Shaping a Minibinder Against a Leuconostoc DDE-Type Integrase

The surface covered by this binder was chiefly one helical face of a DDE-type integrase/transposase/recombinase from Leuconostoc, together with part of a nearby strand.

Target sequence: MWVADVTYIQMPGDSHLYLGTVFDPEARNVLSHKVSTVRDGQFVADILTDALKHHDAPRYLHTDMGSEYTSSTFDEVMQKHQIRHSYSKKRHPYDNARIEAFHSILKRELIHPNQFSSKFELIARVAWYINWFNTKQINLIA

Starting 64-residue minibinder: DLEELMKSFVSVALENVENPEEGLKEGAKILYKVVSQYISEEEAKKFVEEFKKEYKEAVKERNQ

Predicted structure:
Amino acid sequence: MWVADVTYIQMPGDSHLYLGTVFDPEARNVLSHKVSTVRDGQFVADILTDALKHHDAPRYLHTDMGSEYTSSTFDEVMQKHQIRHSYSKKRHPYDNARIEAFHSILKRELIHPNQFSSKFELIARVAWYINWFNTKQINLIA
Amino acid sequence: DLEELMKSFVSVALENVENPEEGLKEGAKILYKVVSQYISEEEAKKFVEEFKKEYKEAVKERNQ
């Protein structure tokens, strides 16, 4: 099962960006991410499509009931790959906690301590952080 | 702007990796994953080759 979510990143000048992620809670890996100024159905569909380029489709994908995840655009990707939607936190409390913890740690360690000069700097630093999280997280825990 | 993105990746790679060979390899890998979401695989490969050139130049400047 995979979990997907979108979080806000506060930017200077009352602007903000969205970080969307697709996460495998069993592997404890971020499978795909994207930073964008919009959070529509295409945004989350692109993230899921990218994860599916590199990984076998899960049987279930867990999301909230946000309009991006209930959109026809997102649903088309789900149906194409025969993925079932899961919305119930009762079945997956630990899996939800892991993606929420990832977003919280990313904000605390990377986002809040820094001021980014541009969207492109943010994109680069988030990509580097996620690569580190996926490849070297166990070294920091140990 | 893809050129600004490339410059950001060079800066972040230099900041995060002391070994230039590792920084080049990891930075190229990460950049390819990011830009292939926006441009074709052929264009992404060309963009990554330009990153490698810029990274090597930045390493030379750091060592001077």

The binder's first helix lay along target Phe120, Ile123, Ala124, Arg125, Ala127 and Trp128, while its second met Ala127, Trp128, Asn131 and the strand. Each round made replacements in the running best, initially this starting design. All structures and effects on binding described here were computed predictions, not laboratory measurements.

Round 1 made the replacement S8L in the first helix, where serine only grazed target Phe120, Glu121 and Ala124. When it came to S8L, predicted binding got far worse. The binder could no longer be placed reliably, suggesting that a branched hydrocarbon fitted poorly here. Ser8 stayed.

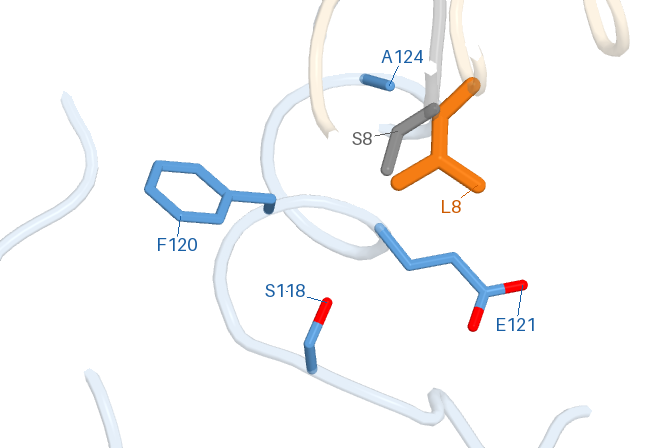
S8L near target Phe120, Glu121 and Ala124, with the old side chain gray, the new one orange and target residues blue. Only one of the repeated predictions is pictured each time, with dashes for its possible hydrogen bonds; a bond that most other predictions lack is treated as absent in the text.

Round 2 tried E4W at a glutamate that hydrogen-bonded to target Ser118 and rested against Phe120. In this variant, the binder's predicted hold was weaker, so Glu4 remained. Tryptophan still met Phe120 but lost the hydrogen bond, and its large ring apparently offered too little in return.

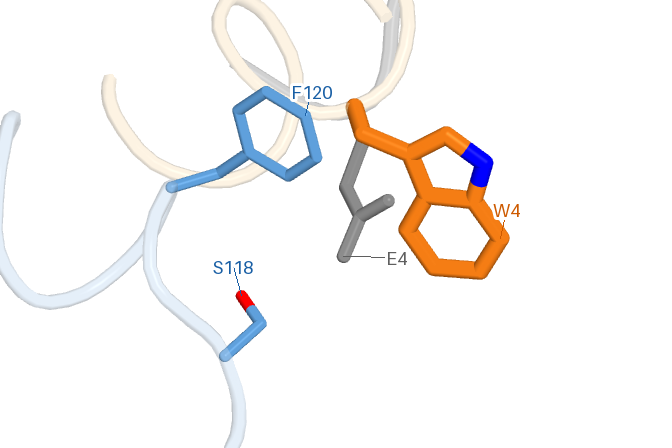
E4W beside target Ser118 and Phe120.

Round 3 combined E4Q, at that same glutamate, with L5H, at a leucine lying against target Phe120 and Ile123. In terms of predicted binding, the pair was a large step backward and was dropped. No dependable arrangement emerged. Polar histidine may have suited the hydrophobic patch poorly, although neither replacement was tested alone.

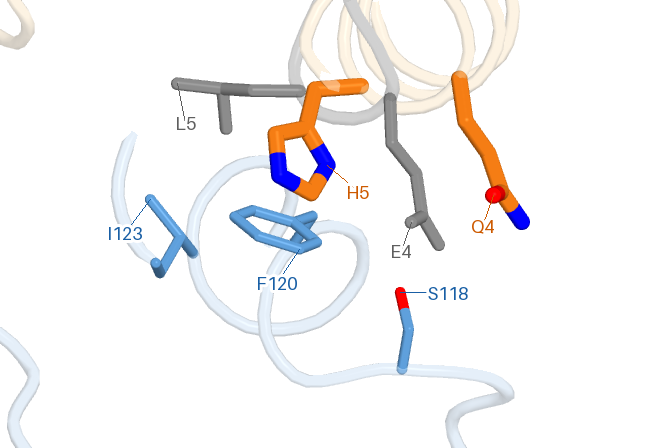
L5H and E4Q laid onto the earlier design's pose, with target Ser118, Phe120 and Ile123.

Round 4 introduced N16Q at the end of the first helix, where asparagine touched target Trp128. Per the model, this probably boosted affinity, and the variant became the running best. Glutamine also touched Trp128, while binder Glu4 lost its hydrogen bond to target Ser118. The longer amide may have settled more comfortably against the ring, but the contacts did not explain the gain.

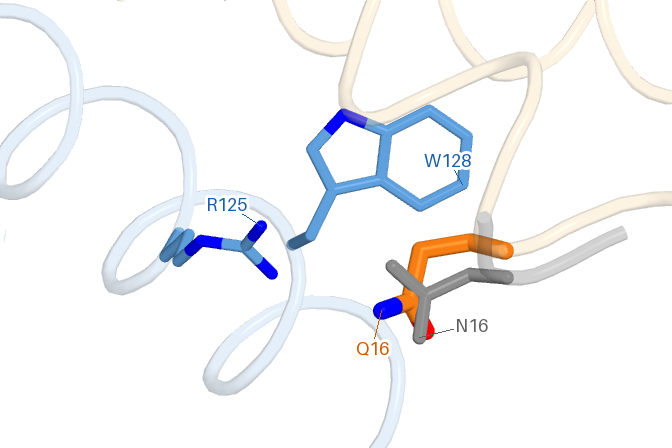
N16Q beside target Arg125 and Trp128.

Round 5 paired D1Y with G27F. The binder's terminal aspartate leaned on target Phe120, and its second-helix glycine just brushed Trp128. When introduced together, these replacements severely impaired predicted binding and were discarded. The binder's placement became uncertain. Phenylalanine might have crowded a space suited to glycine, though tyrosine could also have contributed.

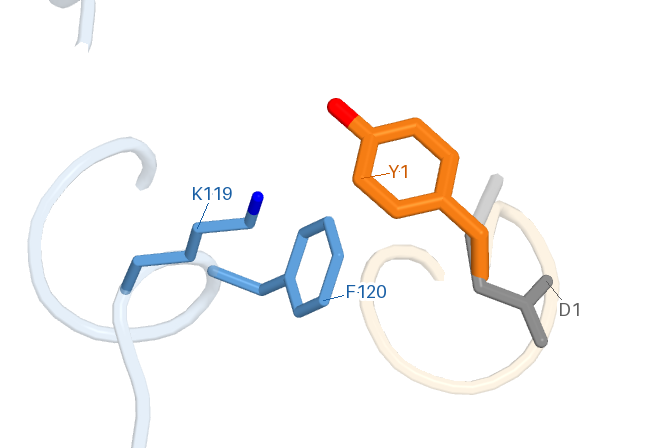
D1Y laid onto the earlier design's pose, near target Lys119 and Phe120.

Round 6 made F9L and E15Y in the first helix, where Phe9 covered target Ala124 and Glu15 formed a salt bridge with target Arg125. With this pair, modelled binding got much worse, and neither was kept. Leucine still reached Ala124, tyrosine found no lasting partner, and binder Leu5 shifted from Phe120 to Ala124. Losing the charge pair, the aromatic bulk or both could have been responsible.

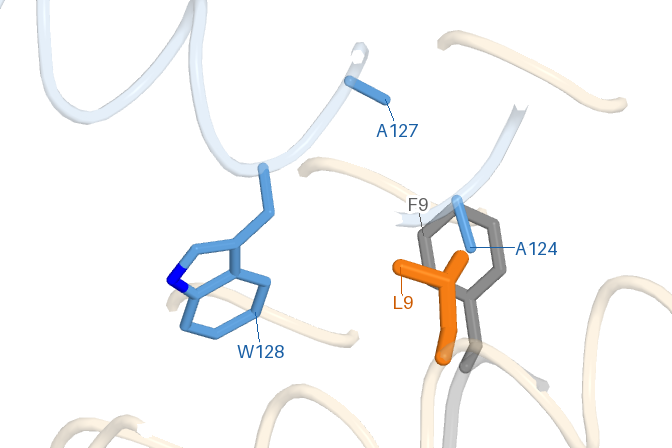
F9L with target Ala124, Ala127 and Trp128.

Round 7 reversed a charge with E18K, at a loop position lacking any consistent target contact. The variant's predicted hold was essentially unchanged, and Glu18 stayed. Lysine found no partner either, which probably explained the indifference.

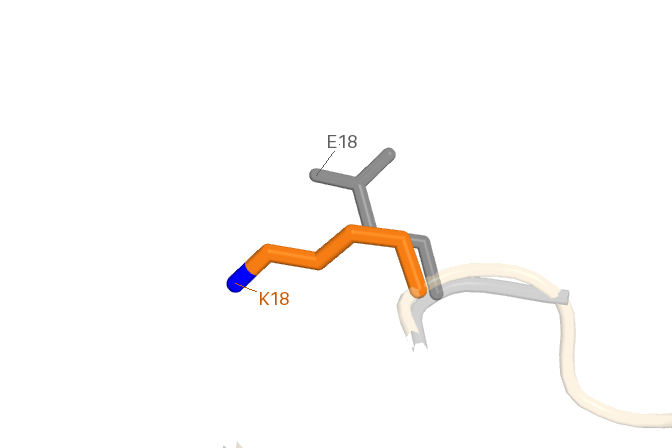
E18K, with no target residue close enough to be drawn.

Round 8 combined V12Y and E26M. Binder Val12 nestled among target Ala124, Arg125 and Trp128, while Glu26, in the second helix, touched Trp128 and hydrogen-bonded to Asn131. For predicted binding, this was a major setback, and the pair was rejected. Tyrosine kept Arg125 and Trp128 but lost Ala124, and methionine lay against Trp128 and Asn131. Binder Glu15 lost its salt bridge, although binder Lys33 gained one with target Asp50. Crowding by tyrosine was a plausible but unisolated cause.

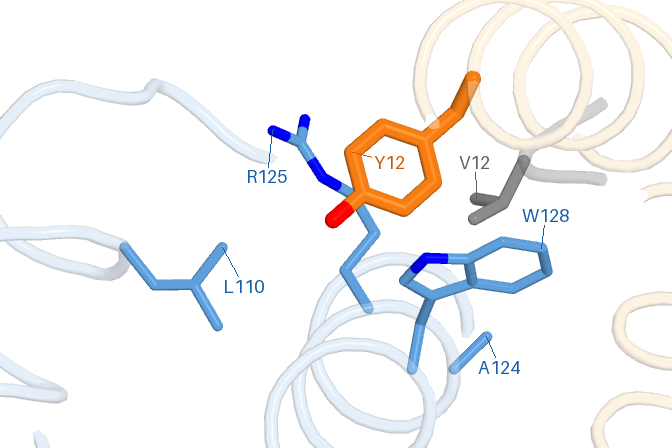
V12Y among target Ala124, Arg125 and Trp128.

Round 9 tried E4F, at a glutamate that now touched only target Phe120. According to the model, it probably lowered affinity, so Glu4 was retained. Phenylalanine kept that contact, and binder Phe9 gained one with target Trp128. Together with E4W, this suggested that position 4 preferred glutamate to a ring, despite its aromatic neighbor.

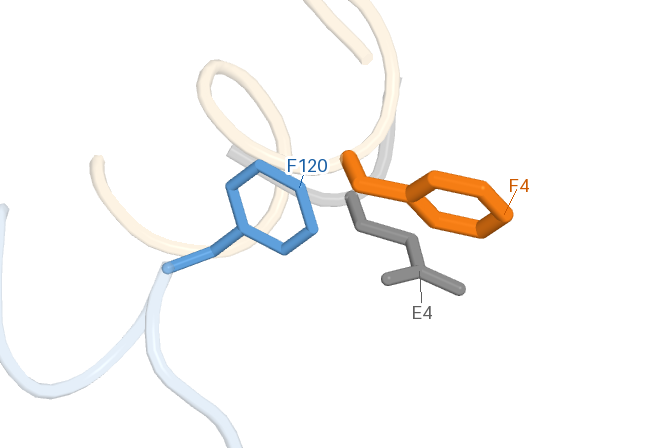
E4F beside target Phe120.

Round 10 joined V17G, at a loop valine touching target Trp128, with I30L, at a second-helix isoleucine contacting Ala127, Trp128 and Asn131. Once introduced, the pair improved predicted binding and was carried forward. Glycine only skimmed Trp128, while leucine kept the isoleucine's partners. Binder Glu18 gained a salt bridge with target Lys136, and binder Lys29 a hydrogen bond to Asn131. A more flexible loop, a differently branched side chain or both may have let the binder reseat itself.

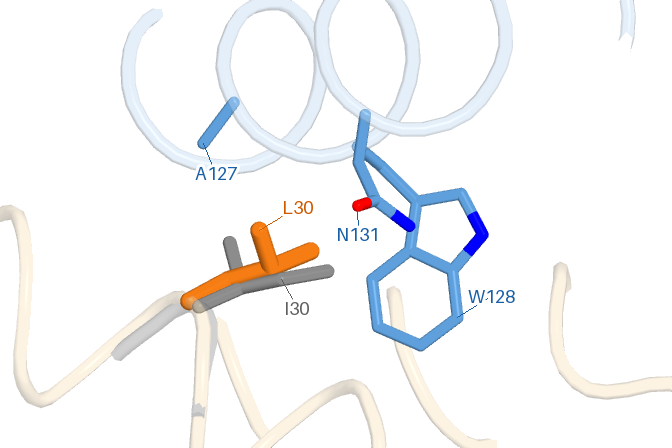
I30L with target Ala127, Trp128 and Asn131.

Round 11 tested S8N and K29L, where serine now rested on target Phe120 and lysine hydrogen-bonded to Asn131. When it came to this pair, predicted binding stayed about where it was, and neither was adopted. Asparagine met Phe120 and Glu121, leucine had no steady partner, and binder Glu26 lost its bond to Asn131. Position 8 seemed to accept a compact polar group more readily than leucine.

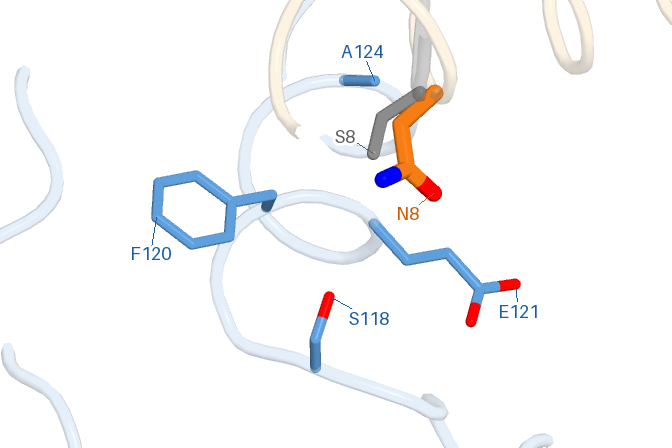
S8N near target Phe120, Glu121 and Ala124.

Round 12 made D1M and Q16E, at an aspartate grazing target Phe120 and a glutamine lying on Trp128. In this variant the computed hold was weaker, and the running best stood. Methionine settled against Phe120, and glutamate kept Trp128 while adding a salt bridge with Arg125. These seemingly favorable contacts left the decline unexplained.

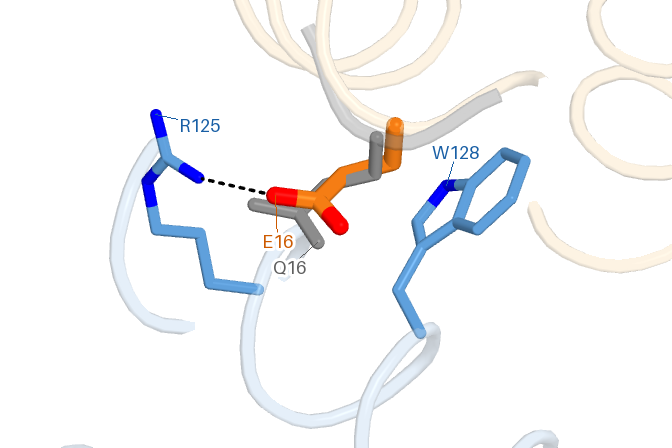
Q16E beside target Arg125 and Trp128.

Round 13 paired A13E, at a first-helix alanine against target Trp128, with S36E, at a second-helix serine without a regular target partner. In terms of predicted binding, this was neither a clear gain nor a loss, and it was set aside. Glu13 scarcely reached Trp128. Among other shifts, binder Glu18 lost its salt bridge, while binder Glu4 and Glu26 gained hydrogen bonds to target Ser118 and Trp128, respectively. The changes may have cancelled out.

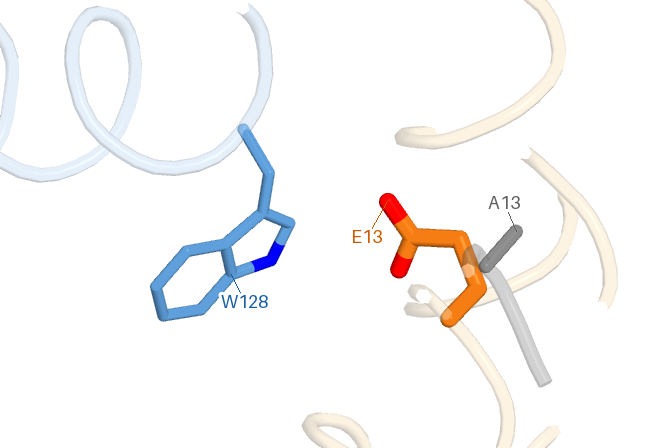
A13E beside target Trp128.

Round 14 tried D1R at the terminal aspartate, still only brushing target Phe120. Per the model, it probably reduced affinity, and it was not kept. Arginine made equally slight contact, and binder Glu18 lost its bridge to target Lys136. Positive charge is generally unfavorable at the start of a helix, which may have mattered here.

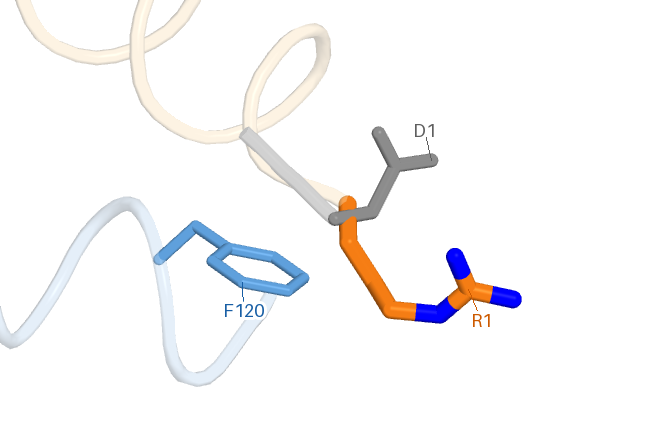
D1R near target Phe120.

Round 15 combined D1S, at that same aspartate, with E26I, at the glutamate touching target Trp128 and hydrogen-bonding to Asn131. When introduced into this binder, they improved predicted binding, giving a new running best. Serine grazed Phe120, and isoleucine lay on Trp128 without the hydrogen bond. Binder Ser8 gained a hydrogen bond to the backbone of target Glu121, while binder Tyr38 left target Lys34. Isoleucine plausibly suited the ring better than a carboxylate, and serine can cap a helix, but their contributions were not separated.

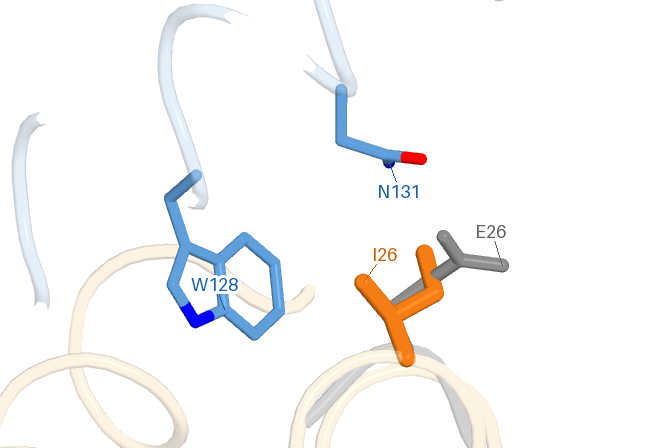
E26I with target Trp128 and Asn131.

Round 16 made Q16G, at the glutamine on target Trp128, and V35G, at a second-helix valine with no persistent target contact. With these replacements, expected binding stayed roughly level, and neither was retained. Gly16 hardly met Trp128, and binder Glu15, Leu30 and Val34 lost contacts with target Arg125, Ala127 and Ile123, respectively. Why these losses cost so little was unclear.

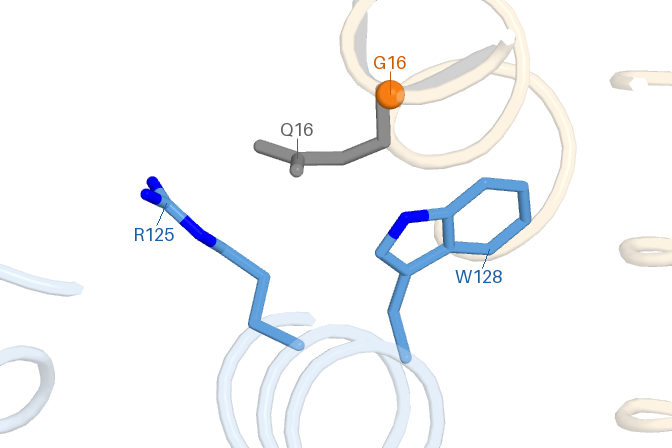
Q16G near target Arg125 and Trp128.

Round 17 tested E22D, at a second-helix glutamate salt-bridged to target Lys136. In this variant the predicted hold was about the same, and Glu22 remained. The shorter aspartate lost the bridge, perhaps harmlessly because binder Glu18 also paired with that lysine.

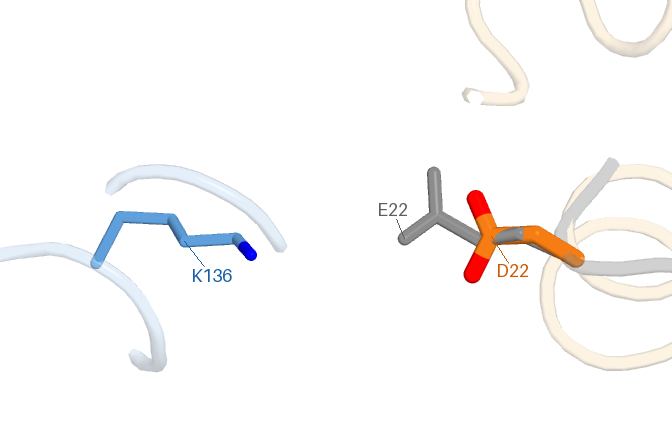
E22D near target Lys136.

The overall best was the design from round 15, carrying D1S, N16Q, V17G, E26I and I30L. It was predicted to bind far better than the start, with a confidently modelled interface.

Final sequence: SLEELMKSFVSVALEQGENPEEGLKIGAKLLYKVVSQYISEEEAKKFVEEFKKEYKEAVKERNQ

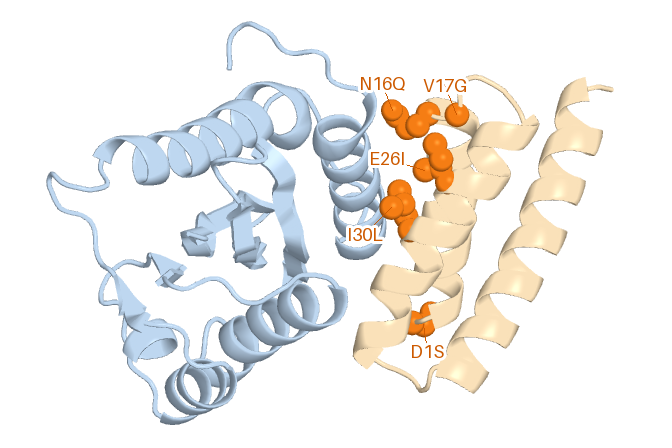
The final complex, with the target pale blue, the binder pale orange and side chains that differ from the start as orange spheres.

The predictions favored a binder that covered the target helix with closely fitting nonpolar side chains: Leu5 against target Phe120 and Ile123, Phe9 over Ala124 and Ala127, and Val12, Ile26 and Leu30 around target Trp128. They preferred glutamine to asparagine at binder position 16, and favored a loop glycine at 17 in company with Leu30. Polar contacts bordered this core, with the binder's small Ser8 reaching the target backbone and its Glu15, Glu18 and Glu22 facing target Arg125 and Lys136, although individual salt bridges could be lost with little effect.

The predictions disfavored leucine at binder position 8, aromatic rings at 4 and arginine at 1. Less certainly, because the evidence came from paired replacements, they argued against histidine at 5, large rings at 12 or 27, and giving up Phe9 and Glu15 together.